# A nanobody against a Bacillus AP2-like integrase N-terminal domain

The target was an AP2-like integrase N-terminal domain-containing protein from Bacillus, and the sequence used may represent just one domain of it.

Target sequence: MKKRTKYDDVYIDDNGVIFYQIECQSEGKRIRKKCKVGSDGKPFLSAFEAHKEVTRLKRELNQRRSNDHL

Starting nanobody: QVQLQESGGGLVQAGGSLRLSCAASGSISSISAEDWDRQAPGKQRELVATINSKGTTEYADSVKGRFTISRDNAKNTVYLQMNSLKPEDTAVYYCNAEVEQSRYEYISYWGQGTQVTVSS

The two are predicted to dock like this:
Amino acid sequence: MKKRTKYDDVYIDDNGVIFYQIECQSEGKRIRKKCKVGSDGKPFLSAFEAHKEVTRLKRELNQRRSNDHL
Amino acid sequence: QVQLQESGGGLVQAGGSLRLSCAASGSISSISAEDWDRQAPGKQRELVATINSKGTTEYADSVKGRFTISRDNAKNTVYLQMNSLKPEDTAVYYCNAEVEQSRYEYISYWGQGTQVTVSS
Repeated sequence: MKKRTKYDDVYIDDNGVIFYQIECQSEGKRIRKKCKVGSDGKPFLSAFEAHKEVTRLKRELNQRRSNDHL
Repeated sequence: QVQLQESGGGLVQAGGSLRLSCAASGSISSISAEDWDRQAPGKQRELVATINSKGTTEYADSVKGRFTISRDNAKNTVYLQMNSLKPEDTAVYYCNAEVEQSRYEYISYWGQGTQVTVSS
């Protein structure tokens, strides 16, 4: 069971582990990615750290989509 | 990759029952949990029921006592038995499978959905 934080897409599990979930397209299918670590491979120390990672990932995904058609 | 196929939806009178099925195929060995979600027109998608690999289940409050999730491991199929249906249960129902990619990373897939319509 997961608990919501004040940040969209950022949650805490029953063990107190902070994770993010984002929805994106992969090979034409909608998927959800869930991850317990940042890009550095380390657990998040706060929900804010996870929120920053989600924001960065969403920006990268949007940039790739924009570049496909130019 | 995991493919999910829902079936069993349809039109039913209030008070009636339906059983939804979700057959999984592809790279299914690392599925850690399976869910039924639903989305009614103009509303956000909501979790209805979940079952993990240990068989532990959890339900949305709105369906407790009326819906039962179960899994047949031999058929790689998850079921949602829906009893005492209400017009409020009208929605597209989606099966979701969460697949462990590594110790820290999971990817979930949805099926295409099956329509359930409950008339009064």

The site centered on a largely basic target strand, R30 to C35, and the loop residues K36 and V37, with E23, M1 and D14 also nearby. The binder's CDR3 lay along this strand, pairing backbone to backbone with target R32, K34 and K36. Residues are numbered sequentially along each chain, not by an antibody scheme.

All structures and binding effects described here were predicted by computer, and none was measured in a laboratory. Each mutant was made from, and compared with, the best design up to that point, called the template.

## CDR3 along the target strand

Y104→G/E105→I, in CDR3, gave a predicted gain. Binder Y104 had rested against target K36 and V37, and glycine kept only the backbone hydrogen bond to K36. Position 105 traded a salt bridge with target K33 for nonpolar contact with target C35 and V37. That hydrophobic fit may have outweighed the lost charge pair, although the substitutions were not tested separately. This mutant became the template.

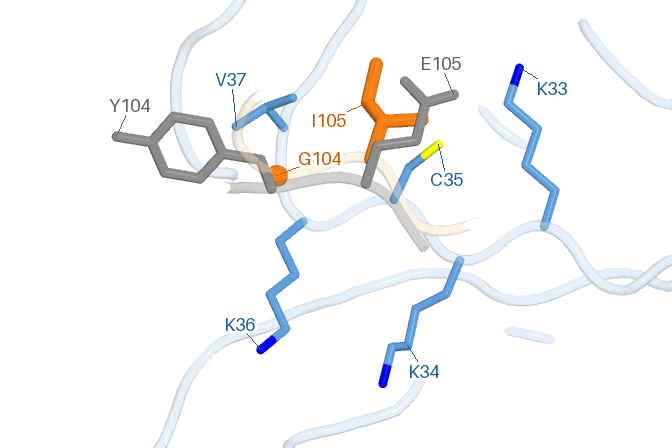
Y104→G/E105→I beside target K33 to V37, with old side chains in gray, new ones in orange and target residues in blue. These views use one predicted model apiece and draw its polar contacts as dashes; the text goes by what most predictions agree on, which may be fewer bonds.

With S108→G, farther along CDR3, computed binding went up. Serine and glycine both made a backbone hydrogen bond to target R32. Elsewhere, binder W110 gained a hydrogen bond to target E23, while binder R45 lost its salt bridge to E23 and binder Y109 eased away from target I31. Removing the side chain may have let this end of CDR3 settle differently. G108 was carried forward.

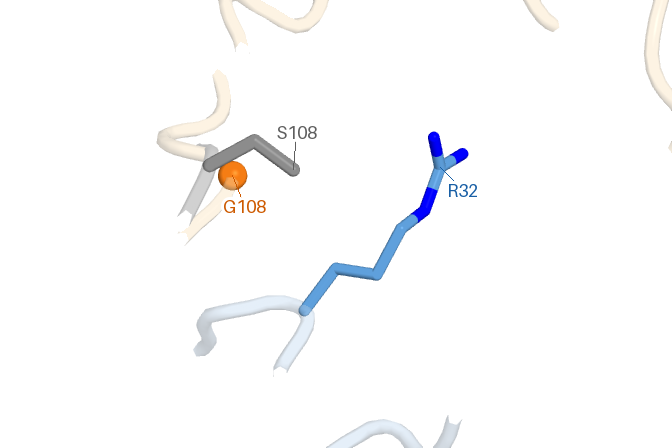
S108→G next to target R32.

Y106→D, in the middle of the paired stretch, was computed to be unfavorable. The backbone bond to target K34 survived, but the ring's contact with target K34 and K36 was gone. New contacts of binder E98 with target R32 and binder Y109 with target I31 did not compensate. These lysines apparently offered more as a surface for a ring than as partners for a short acid.

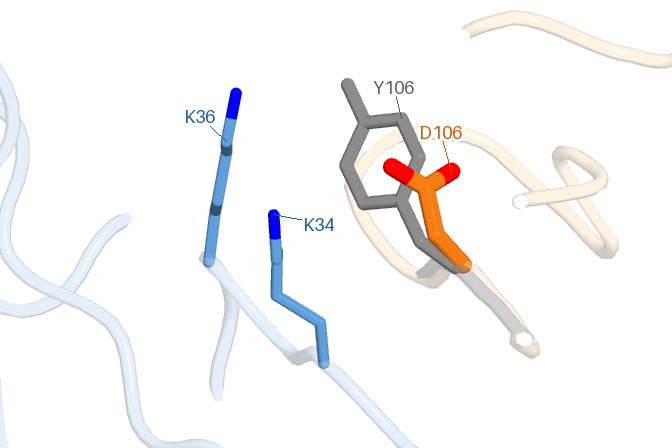
Y106→D with target K34 and K36.

I28→T/I105→Q left predicted binding essentially unchanged, and the template stayed. Binder position 28, in CDR1, had no persistent target contact with either residue. Q105 still lay against target C35 but no longer against V37, suggesting that this position tolerated a neutral polar side chain.

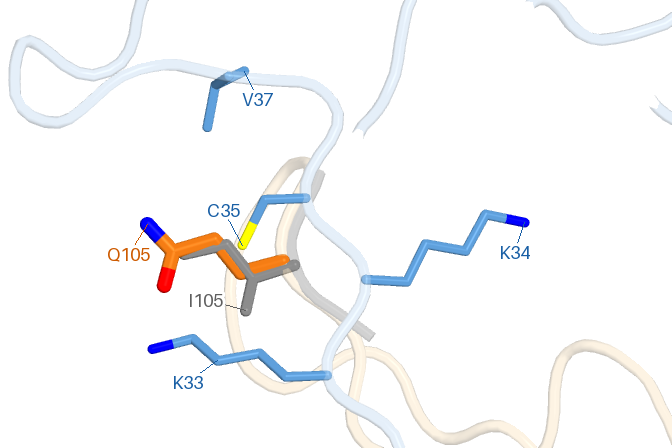
I105→Q near target K33, K34, C35 and V37.

Y59→S/G108→S was less likely to bind, by the model. Binder position 59, in CDR2, only grazed target M1 before and after. The restored serine at 108 added a hydrogen bond to target R32, and binder Y109 regained target I31, but binder W110 lost its bond to target E23. This was consistent with a preference for glycine at 108, though S59 may have contributed.

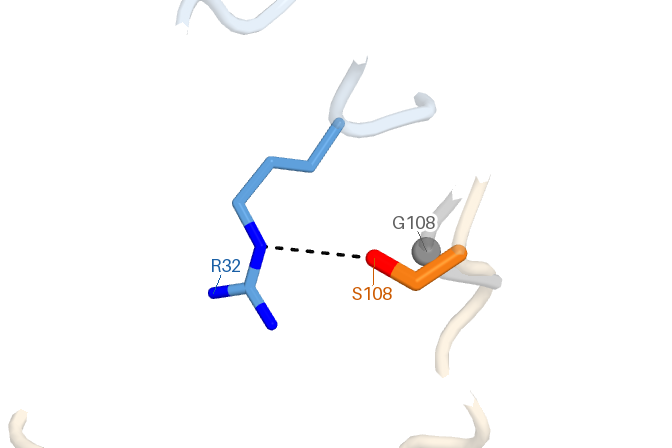
G108→S beside target R32.

## CDR2 and the flanks of the strand

Y59→V/Y109→A produced a large predicted loss. V59 gave up a faint contact with target M1. In CDR3, Y109 had only brushed target I31, alanine brushed R30 and I31, and the bond from binder W110 to target E23 disappeared. These small changes did not explain so large a drop; either tyrosine may have supported the binder's own structure.

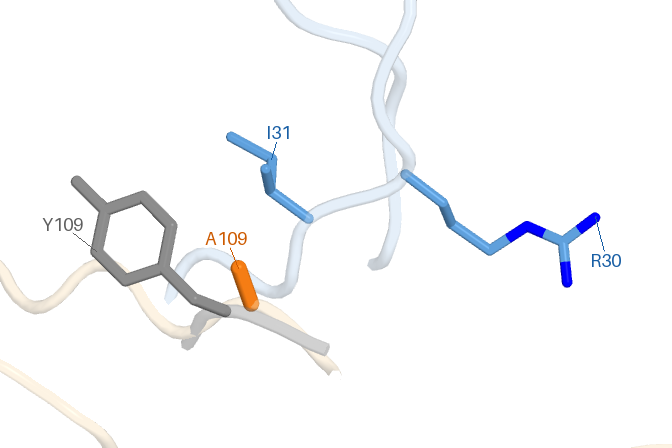
Y109→A with target R30 and I31.

E58→V/N96→Y was expected to reduce affinity sharply. Binder E58, in CDR2, had lain against target M1 and hydrogen-bonded to its backbone, despite the like charge of target D14 nearby. Valine made no lasting contact. At the base of CDR3, Y96 pressed against target R32, which asparagine had scarcely reached. The binder shifted, losing the salt bridge from its D35 to target R32 and the bond from its W110 to target E23.

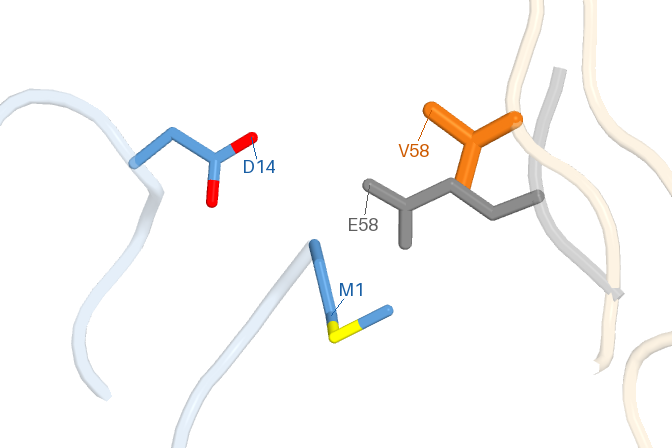
E58→V near target M1 and D14.

Computed binding also fell steeply with E58→I/N96→Y. The model could not place this mutant reliably, so no new contacts could be read. Like valine, isoleucine could not supply the glutamate's hydrogen bond to target M1, but both mutants carried Y96, leaving the cause unresolved.

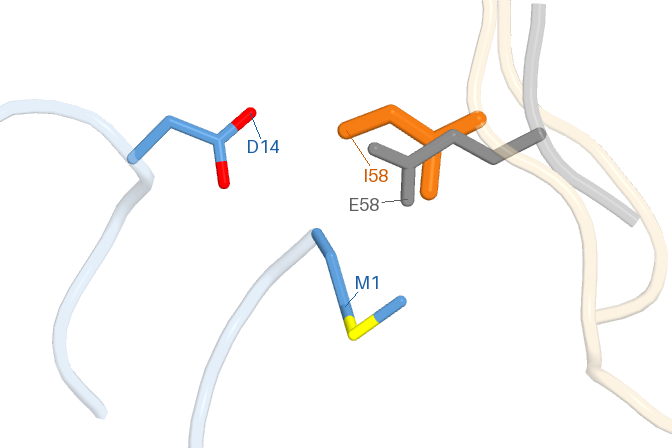
E58→I near target M1 and D14.

## The basic face, from R32 to the K36 loop

G104→R/I105→K was computed to be strongly unfavorable. Little changed in the contacts: binder R104 kept the backbone bond to target K36 and reached V37, while binder K105 still lay against target C35 and V37. Repulsion was a plausible explanation, since both positive charges arrived near target K33, K34 and K36.

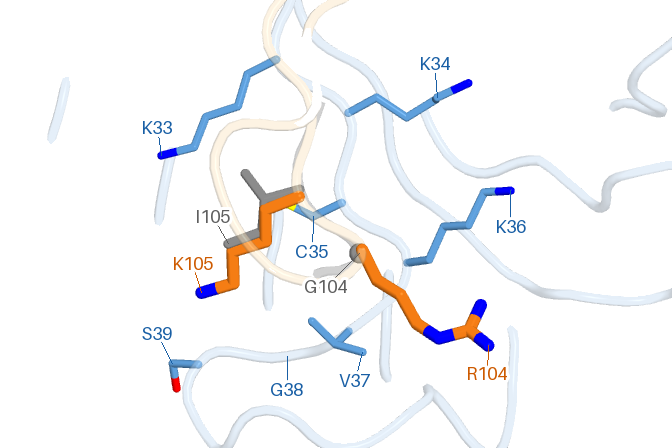
G104→R/I105→K beside target residues K33 to S39.

D35→E/Y59→R was more likely to bind, by the model. Binder position 35, in CDR1, kept its salt bridge to target R32, and the longer glutamate may have reached it more comfortably. R59 had no stable target contact, while binder Y109 regained contact with target I31. Neither substitution could be credited alone, and both entered the template.

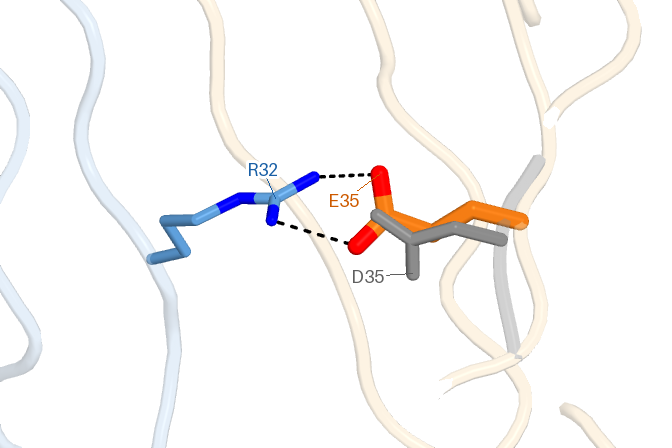
D35→E with target R32.

For G104→D/G108→S, computed binding went down. Both binder positions kept their backbone bonds, and D104 added contact with target K36 and V37 without forming a salt bridge. Binder R45 paired with target E23 again, while binder W110 lost its bond to E23 and leaned on target R32. That bond had also been absent in the earlier S108 designs, which cast suspicion on the serine without clearing D104.

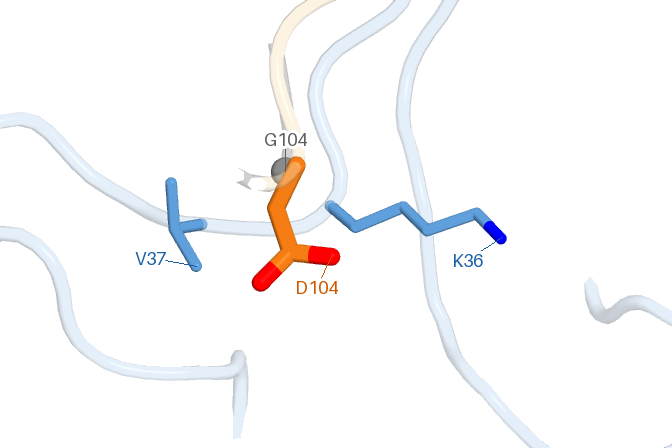
G104→D next to target K36 and V37.

R103→S, in CDR3, was neutral for predicted binding and was not kept. Both side chains made only glancing contact with target V37, so this position appeared to lie at the margin of the site.

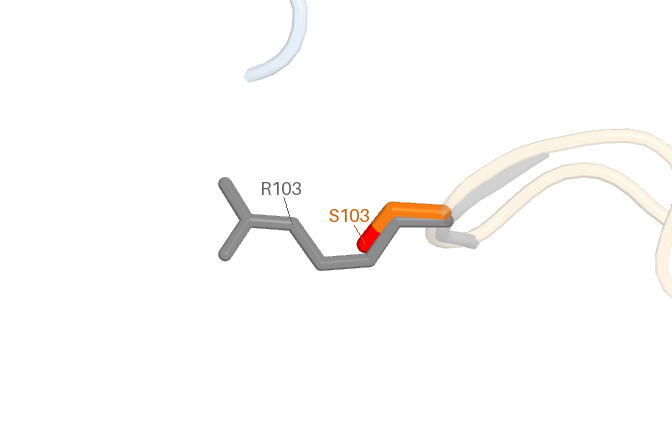
R103→S, with no target residue close enough to be drawn.

Y106→E/G108→R brought a predicted loss. The backbone bonds held, but binder E106 lacked the ring's contact with target K34 and K36, as aspartate had. Binder R108 put a positive charge beside target R32. Binder W110 gained contact with R32, but binder E35 lost its salt bridge there, and the hold of binder L47 and E58 on target M1 weakened. Either substitution could have been responsible.

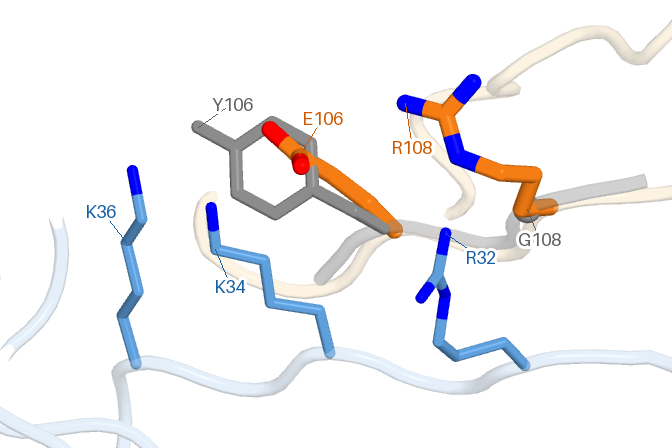
Y106→E/G108→R with target R32, K34 and K36.

## The base of CDR3 and the surroundings of R32

E98→L/Y109→F was far less likely to bind, by the model. Leucine abolished the salt bridge from binder position 98 to target K34, whereas F109 kept the tyrosine's contact with target I31. Binder N96 also lost the hydrogen bond it made to target R32 in this template, and binder W110 moved against R32. The missing charge pair seemed the likelier cause, though it was not isolated.

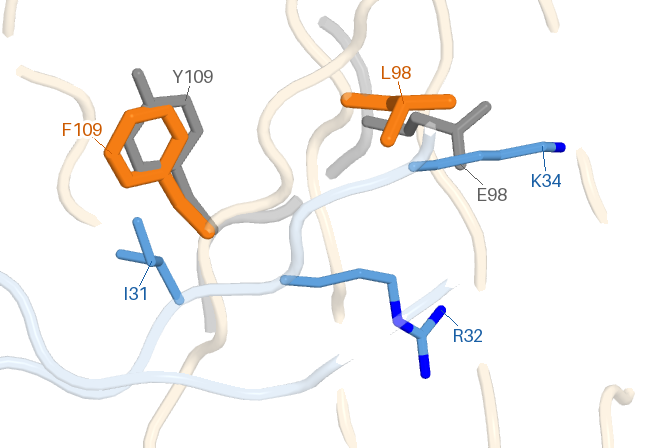
E98→L/Y109→F with target I31, R32 and K34.

A large predicted loss followed E35→N/G108→L. No dependable binding arrangement emerged. Asparagine removed the charge that had paired with target R32, and leucine added bulk where the binder's backbone met that same arginine, so either could have disrupted the site.

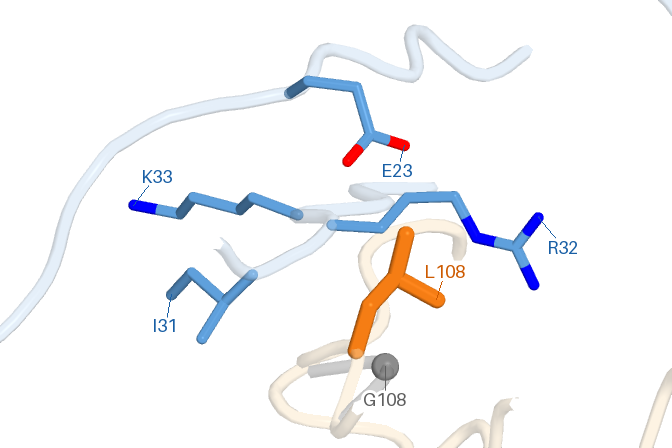
G108→L near target E23, I31, R32 and K33, with the mutant laid onto the template's pose.

R59→M/N96→Y was expected to reduce affinity. Binder position 59 stayed clear of the target. Y96 replaced a hydrogen bond to target R32 with close contact, and binder W110 also met R32 while losing its bond to target E23. The salt bridge from binder E35 to R32 broke, echoing E58→V/N96→Y and suggesting that the ring crowded the arginine away from its acidic partner.

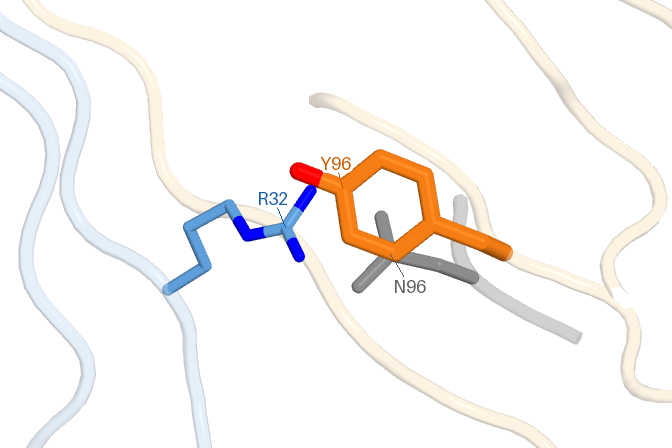
N96→Y beside target R32.

G108→L/Y109→R was computed to be highly unfavorable, and the model again found no convincing placement. In the template, binder G108 had paired with the backbone of target R32 and binder Y109 had covered target I31. Leucine may have obstructed the pairing, while arginine brought positive charge to an already basic strand.

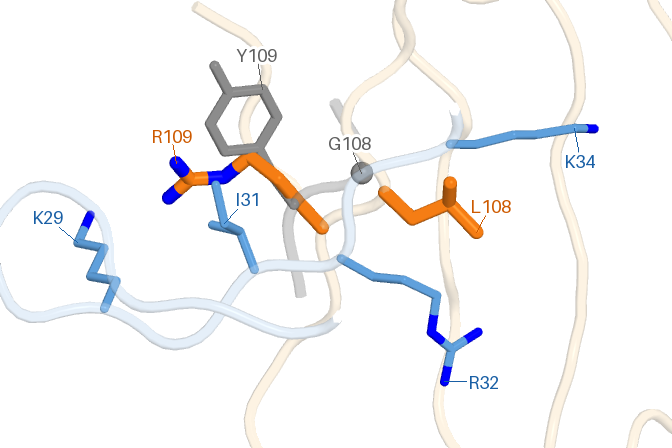
G108→L/Y109→R near target K29, I31, R32 and K34.

## What the site favors

The best design came from the D35→E/Y59→R mutant and also carried Y104→G/E105→I/S108→G. It was predicted to be far more likely to bind than the starting nanobody, with a confidently modelled interface.

Final nanobody: QVQLQESGGGLVQAGGSLRLSCAASGSISSISAEEWDRQAPGKQRELVATINSKGTTERADSVKGRFTISRDNAKNTVYLQMNSLKPEDTAVYYCNAEVEQSRGIYIGYWGQGTQVTVSS

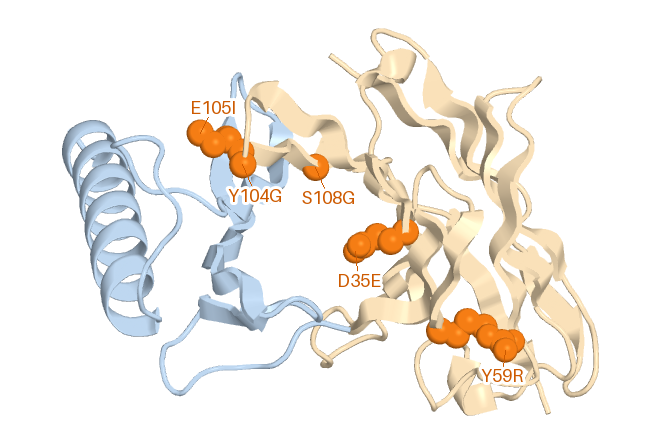
The final complex, with the target in pale blue, the binder in pale orange and side chains that differ from the start as orange spheres.

The predictions favored a CDR3 whose backbone at 104, 106 and 108 paired with target K36, K34 and R32. Glycine at 108 had the most direct support, along with tyrosine rather than an acid at 106. Glycine at 104 and isoleucine at 105 were favored as a pair, with glutamine apparently tolerated at 105. Binder I107, Y109 and W110 covered target I31, and W110 also hydrogen-bonded to target E23.

Around that core, the favored design placed binder E35 and the small, polar N96 against target R32, binder E98 against target K34, and binder L47 and E58 against target M1. Binder positions 28 and 103 appeared to matter little. Mostly on the evidence of paired substitutions, the predictions argued against bulk at 96 or 108, alanine at 109, added positive charge along the paired strand, and removal of the acids at 35, 58 and 98.